# Reading an antibody interface with a YCII-related protein

The target was a YCII-related domain-containing protein from Actinomycetes: MPFFAVHYTYSEATVPGRDTHRPRHRAWLADQLTAGALVTSGPYTDGSGALLLFRAESAEELRALLADDPFAREQLIDAVRIDEWLPVLGAFTD

The starting antibody Fv, numbered sequentially along each chain, was: VH: QVQLVQSGAEVKKPGASVKVSCKAFGYTSTYYVTHWVRQAPGQGLEWVGWITSVDGRTRYAQKFQGRVTMTRDTSISTAYMELSRLRSDDTAVYYCARTYYYGGEQHMSWGQGTMVTVSS VL: DIQMTQSPSSVSASVGDRVTIACQASQYIDDLLNWYQQRPGKAPQLLIYAASVLKSGVPSRFSGSGSGTDFTLTINSLQPEDFATYYCQQFFSGYVTFGGGTKLEIK

Structure prediction before any mutation:
Amino acid sequence: MPFFAVHYTYSEATVPGRDTHRPRHRAWLADQLTAGALVTSGPYTDGSGALLLFRAESAEELRALLADDPFAREQLIDAVRIDEWLPVLGAFTD
Amino acid sequence: QVQLVQSGAEVKKPGASVKVSCKAFGYTSTYYVTHWVRQAPGQGLEWVGWITSVDGRTRYAQKFQGRVTMTRDTSISTAYMELSRLRSDDTAVYYCARTYYYGGEQHMSWGQGTMVTVSS
Amino acid sequence: DIQMTQSPSSVSASVGDRVTIACQASQYIDDLLNWYQQRPGKAPQLLIYAASVLKSGVPSRFSGSGSGTDFTLTINSLQPEDFATYYCQQFFSGYVTFGGGTKLEIK
Repeated sequence: MPFFAVHYTYSEATVPGRDTHRPRHRAWLADQLTAGALVTSGPYTDGSGALLLFRAESAEELRALLADDPFAREQLIDAVRIDEWLPVLGAFTD
Repeated sequence: QVQLVQSGAEVKKPGASVKVSCKAFGYTSTYYVTHWVRQAPGQGLEWVGWITSVDGRTRYAQKFQGRVTMTRDTSISTAYMELSRLRSDDTAVYYCARTYYYGGEQHMSWGQGTMVTVSS
Repeated sequence: DIQMTQSPSSVSASVGDRVTIACQASQYIDDLLNWYQQRPGKAPQLLIYAASVLKSGVPSRFSGSGSGTDFTLTINSLQPEDFATYYCQQFFSGYVTFGGGTKLEIK
């Protein structure tokens, strides 16, 4: 099953909304982690966005999954970039 | 909106096995988790384990490790829980439950429960 | 294993009272905690997820708070239909555990 790097872009304008909806967002992330879709995630330390590493059958199915992110539903993500990713060295190379 | 319908009540002798089914109707998704939760008469909720739809990966509560097997058939939207080497303290209502997201909100559907009675 | 200690095990209260139910995790679980209501003879129903997010359709007299290890469910202005058993439940580590339950009885 392919890996995908998902890059969220945030702006300062969405900070209040993201703060309000963060509990829902974190619960959604935890469920994706349990279901095996999410591998790991975290915000960039400068607040500019987040990295989410997913496994999915296809980018199309991943986009459908991401549409249910509370941040996406509340229009709190300025841009989403999805790159298929191949682990070469380190974790996940088995 | 997801509706879960479970198989009917079972009466078993100690040492036997039981297999409970849970069929989902309504919204379909590639990525969902089916939980199994039991409740002995007059007691609290006890998590048995879960199974993922996408790849059938399981996790079981330590208490049930070695006695429970969860499977699924995604083609008919059905999950199964099989519990072996039954004993009288396995007498309980067994629920399936599924978390899903719709409209950016978490939802949880529960099956109606399946009474499993273990008596000699 | 993350143990969930729920208190009190039962509470008796009058209509209009404020009731607080506590749930303590044996280790850090962030805010990954749900609250359920179970009426006699029925399957549980989700009231609150992510510690504080009230499900749509649940009356505003219900609220949840806490993070880390200590969580509360509060019912303001208790109503007769609130007679039920309440459970907390964590899902932090991919293993699920429930609290022991709190039976709420209306005087």

All structures and effects on binding were computed, not measured.

## The heavy CDR3 glycine and the CDR1 loops

Round 1 made heavy G104H, at a CDR3 glycine that only grazed target R24, D68, P70 and R73. Predicted binding deteriorated versus the starting design, which remained the template, the best design so far. The variant could not be placed reliably on the target. Histidine may have been too bulky, or the loop may have needed glycine's flexibility.

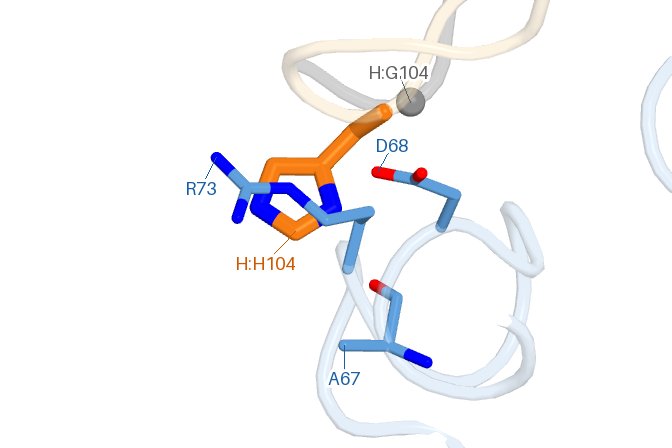
Heavy G104H is overlaid on the template's pose near target A67, D68 and R73, with the old residue gray, the new orange and the target blue. The close-ups each come from a single predicted structure, whose polar contacts are dashed; the text counts only contacts that most of the models share.

Round 2 made light L32I in CDR1, where leucine rested against target A30. Of the two designs, the better predicted binder was the template. The variant's position was uncertain, but since these side chains are isomers, the likely problem was shape: isoleucine branches closer to the backbone.

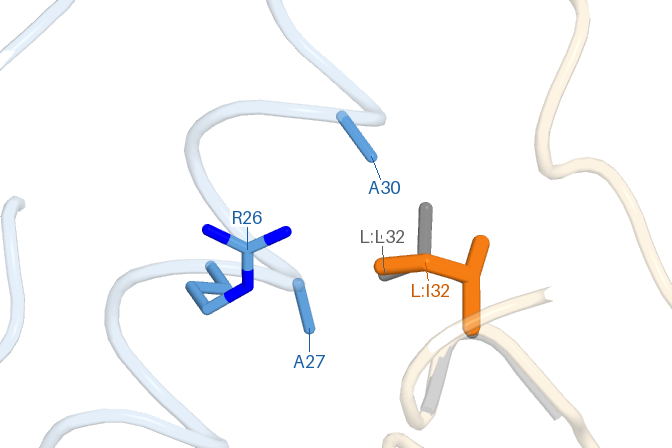
Light L32I is shown beside target R26, A27 and A30.

Round 3 made heavy Y31F in CDR1. The tyrosine lay against target A37, A56 and L65 and hydrogen-bonded to the backbone of E57. By the model's reckoning, the variant was a stronger binder, and it became the template. Phenylalanine contacted target M1, A35, G36, A37 and A56. Losing the hydroxyl probably let the ring settle into this largely nonpolar patch, outweighing the lost hydrogen bond.

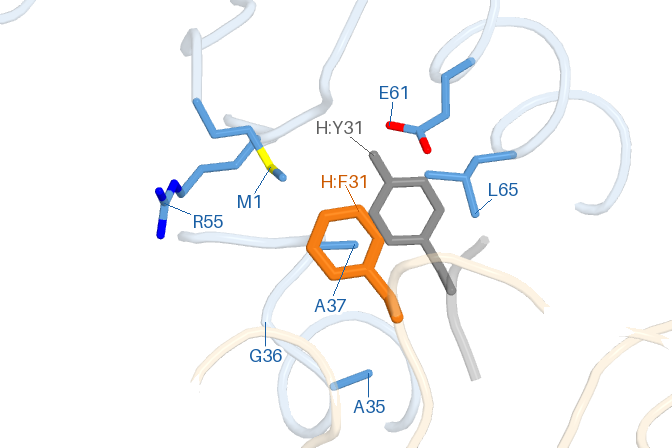
Heavy Y31F is shown among target M1, A35, G36, A37 and L65.

Round 4 paired heavy F31L, in that same patch, with light V53A, at a CDR2 valine touching target R24. Predicted affinity fell, and neither mutation was kept. The alanine still reached target R24, whereas the leucine retained only A37. That suggested lost ring packing as the cause, though the two effects were not separated.

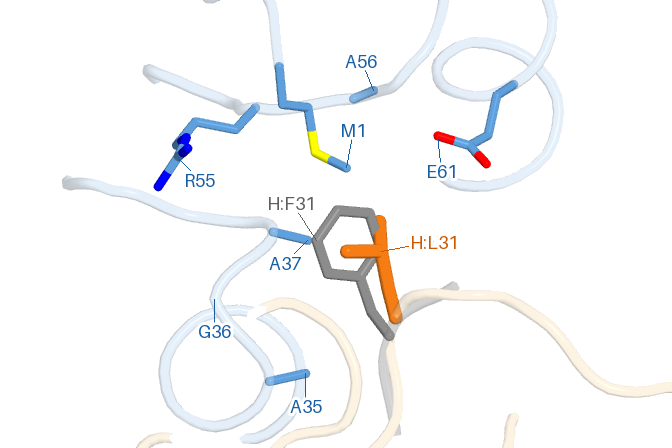
Heavy F31L is shown near target M1, A35, A37 and A56.

## Heavy CDR3 beside target W28 and D31

Round 5 combined heavy Y101N with light Y49L. Heavy Y101 packed against target W28, D31 and D68, and hydrogen-bonded to D31 and the backbone of A27 and W28. Light Y49, in the framework, merely brushed target R24 and A27. Modelled binding deteriorated sharply, so the template stood. No dependable pose emerged. The heavy tyrosine seemed the costlier loss, but this pair alone could not establish that.

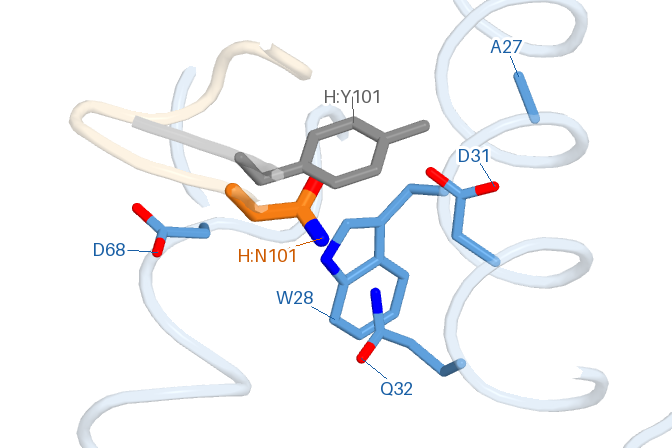
Heavy Y101N is shown with target A27, W28, D31 and D68.

Round 6 changed that same well-connected tyrosine alone, through heavy Y101L. Between template and variant, the better predicted binder was the template, by a wide margin. The new contacts could not be trusted. Leucine is hydrophobic but has neither a flat ring nor a hydroxyl, so nonpolar bulk was apparently insufficient.

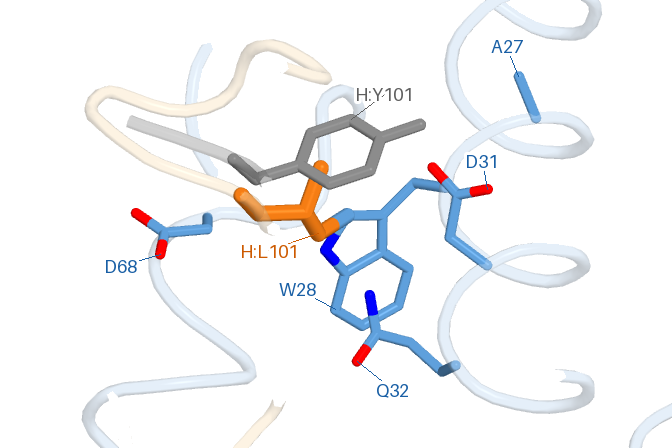
Heavy Y101L is shown beside target W28, D31 and D68.

Round 7 made heavy Y101E, placing a carboxylate where the ring had met target W28, D31 and D68. The model judged this a much weaker binder, and it was set aside. There was no reliable pose to inspect. Repulsion from the target's aspartates may have contributed, but the simplest explanation for all three replacements was loss of tyrosine's combined packing and hydrogen bonding.

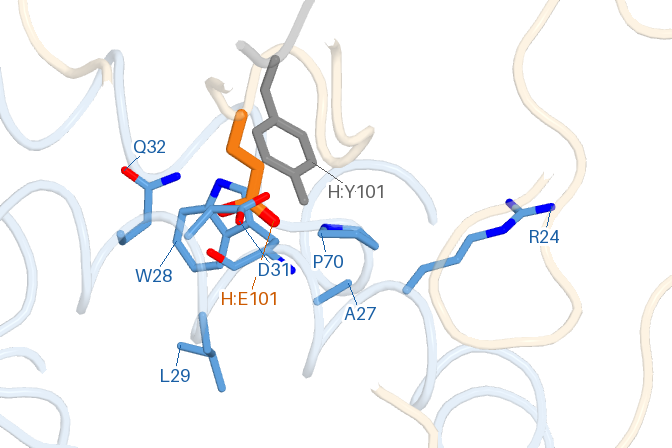
Heavy Y101E is overlaid on the template's pose near target A27, W28 and D31.

## The CDR1 loops and heavy CDR2

Round 8 joined heavy F31L to heavy V54T. The phenylalanine occupied the patch around target A37, and the CDR2 valine touched target M1. Expected affinity fell steeply, leaving the template unchanged. The variant could not be positioned with confidence. A smaller side chain at one site and a more polar one at the other plausibly weakened hydrophobic packing, in unknown proportions.

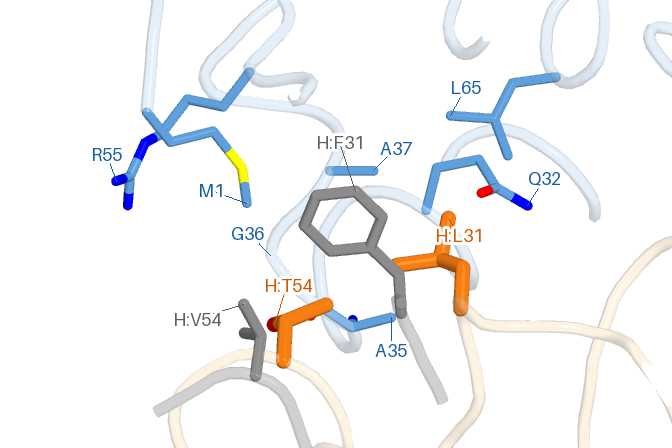
Heavy F31L and V54T are overlaid on the template's pose near target M1, A35, A37 and L65.

Round 9 made light L32V, at the leucine that now lay against target A27 and A30. Computed binding deteriorated greatly versus the template, which was retained. The pose was again uncertain. Valine shares isoleucine's early branch and is smaller, so both results suggested that leucine's shape and reach suited these alanines on the target helix.

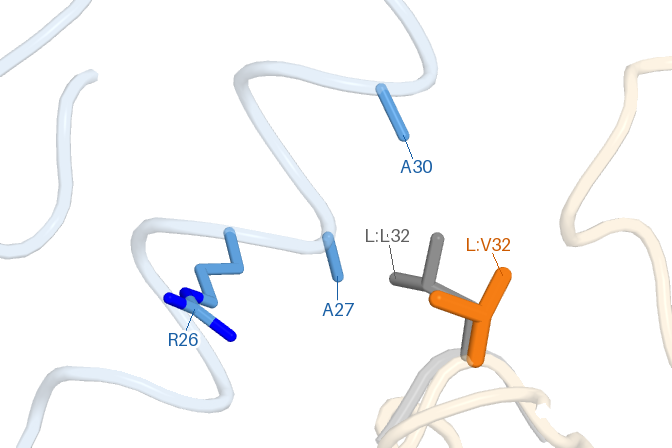
Light L32V is overlaid on the template's pose beside target R26, A27 and A30.

Round 10 combined heavy T30H and heavy R57W. The threonine hydrogen-bonded to target E61, and the arginine to the backbone of target T34. Of the two designs, the template was predicted to bind far better, and it stayed. No trustworthy contacts were available for the variant. The bulky rings may have disrupted either hydrogen bond, or both.

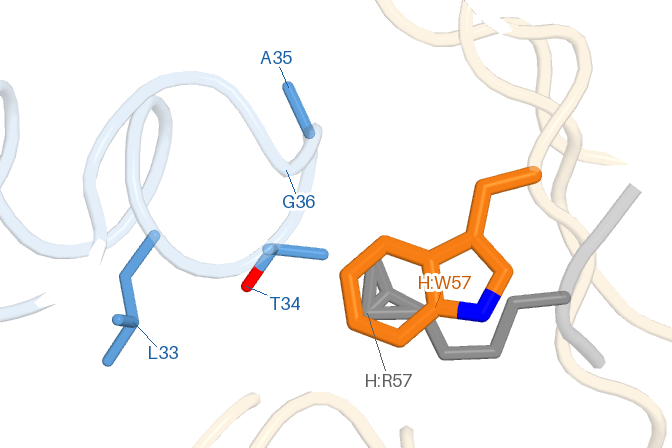
Heavy R57W is shown near target L33, T34, A35 and G36.

Round 11 made light D31T in CDR1, where aspartate sat against target P23. By the model's estimate, the variant was a far stronger binder, and it became the template. Threonine also touched target P23, while elsewhere the backbone of heavy G104 gained a hydrogen bond to target D68. An uncharged, methyl-bearing side chain probably suited proline's nonpolar ring better, although the local contacts did not explain so large a gain.

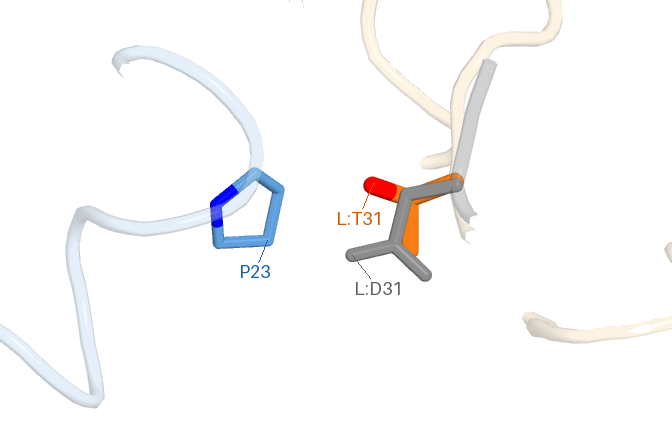
Light D31T is shown against target P23.

## The CDR3 loops and light CDR2

Round 12 paired heavy Y102M with light F91M. The tyrosine scarcely reached target D68, while the phenylalanine covered target A27 and A30. Predicted affinity held about steady, and the template was kept. Heavy M102 remained peripheral, light M91 contacted target T34 instead, and light L32 lost a contact with target R26. The new packing may have offset what was lost.

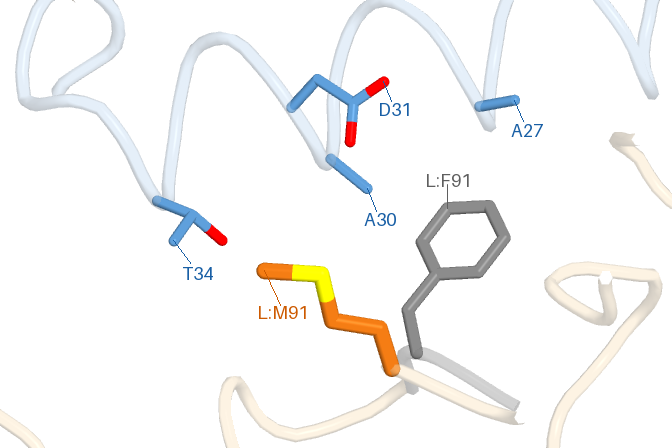
Light F91M is shown with target A27, A30, D31 and T34.

Round 13 combined heavy Q106K with light V53W. The glutamine hydrogen-bonded to target D31, and the valine touched target R24. Modelled binding improved, and both mutations entered the template. Lysine formed a salt bridge with target D31, tryptophan spread across target T20, H21 and R24, and light A50 gained contact with target R24. Charge pairing and broader packing were both plausible contributors, but this round could not divide the credit.

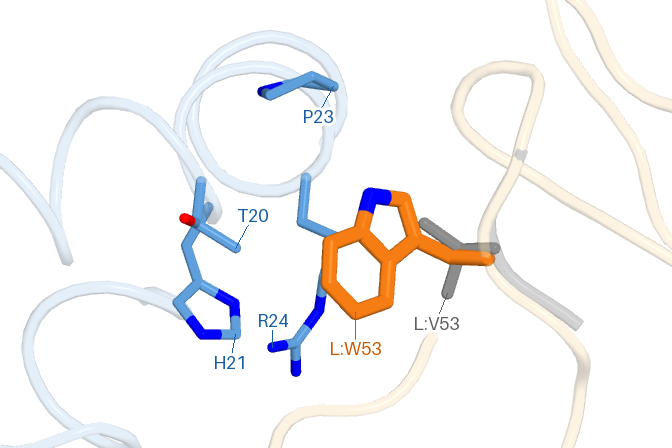
Light V53W is shown beside target T20, H21, P23 and R24.

Round 14 made heavy K106Y, at the lysine paired with target D31. The better predicted binder was the template, so lysine stayed. Tyrosine leaned on target D31 without a salt bridge. Backbone-involving hydrogen bonds from heavy Y101 to target W28 and heavy G104 to target R24 also disappeared, as did light L32's contact with target A30. A positive charge seemed to suit this aspartate better than a neutral ring.

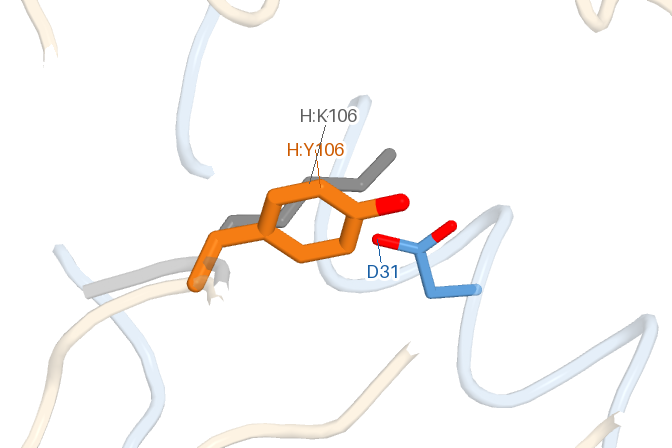
Heavy K106Y is shown next to target D31.

Round 15 paired heavy T30I with heavy Y102F. The threonine hydrogen-bonded to target E61, and the tyrosine skimmed target D68. The model rated the variant about as good a binder as the template, which stayed in place. Isoleucine packed against target E57 and E61, phenylalanine remained marginal, and light W53 lost contact with target T20. Packing may have compensated for the missing hydrogen bond.

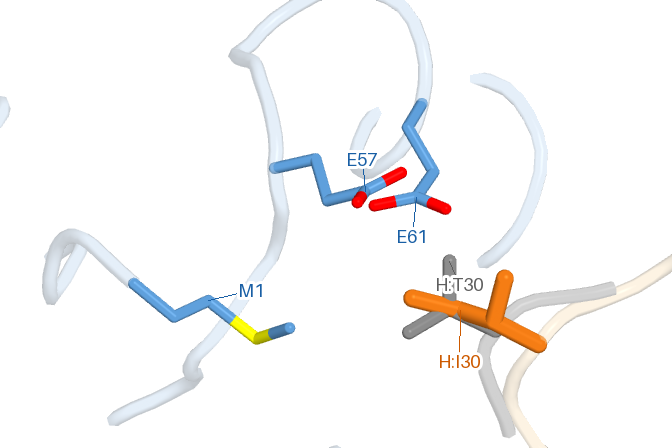
Heavy T30I is shown near target M1, E57 and E61.

Round 16 made light W53L, at the tryptophan spanning target T20, H21 and R24. Predicted affinity fell sharply, and tryptophan was retained. Leucine reached only target R24, as valine and alanine had. The hydrogen bonds from heavy Y101 to target W28 and heavy G104 to target R24 were lost, along with light A50's contact with target P23. The broad indole ring probably both covered the helix and steadied the wider interface.

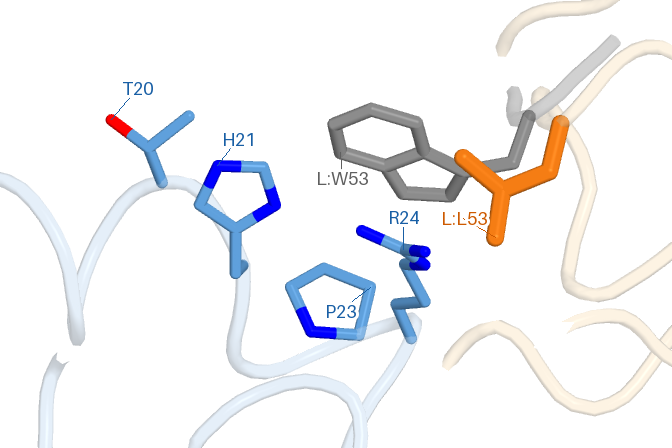
Light W53L is shown with target T20, H21, P23 and R24.

## The whole interface

The best design came from round 13 and carried heavy Y31F and Q106K with light D31T and V53W. It had a confidently modelled interface and was predicted to bind far better than the start.

Its sequence was: VH: QVQLVQSGAEVKKPGASVKVSCKAFGYTSTFYVTHWVRQAPGQGLEWVGWITSVDGRTRYAQKFQGRVTMTRDTSISTAYMELSRLRSDDTAVYYCARTYYYGGEKHMSWGQGTMVTVSS VL: DIQMTQSPSSVSASVGDRVTIACQASQYIDTLLNWYQQRPGKAPQLLIYAASWLKSGVPSRFSGSGSGTDFTLTINSLQPEDFATYYCQQFFSGYVTFGGGTKLEIK

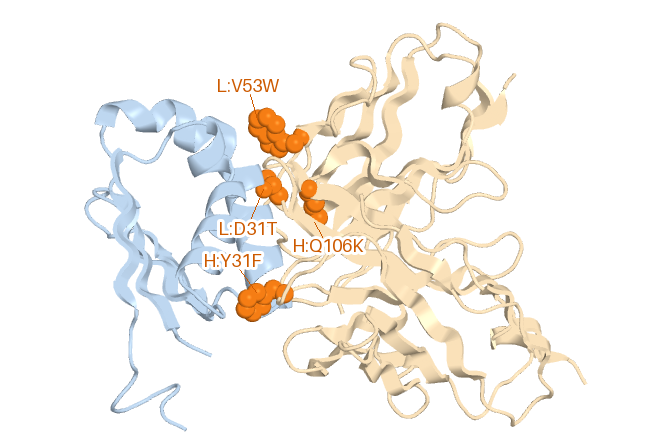
The whole complex shows the target in pale blue and the binder in pale orange, with side chains that differ from the start as orange spheres.

The predictions favored three aromatic anchors: phenylalanine at heavy 31 for the patch around target A37, tyrosine at heavy 101 for packing and hydrogen bonding at target W28 and D31, and tryptophan at light 53 across target T20, H21 and R24. Around these, they favored a positive lysine at heavy 106 opposite target D31, a neutral threonine at light 31 against target P23, leucine at light 32 against target A27 and A30, and glycine at heavy 104.

Heavy 30, heavy 102 and light 91 appeared more tolerant, although they were changed only in pairs. The predictions argued against replacing the anchor rings with smaller side chains, branching early at light 32, or putting a ring at heavy 104 or 106. Heavy V54 and R57 also seemed worth preserving, with the caution that neither was tested alone.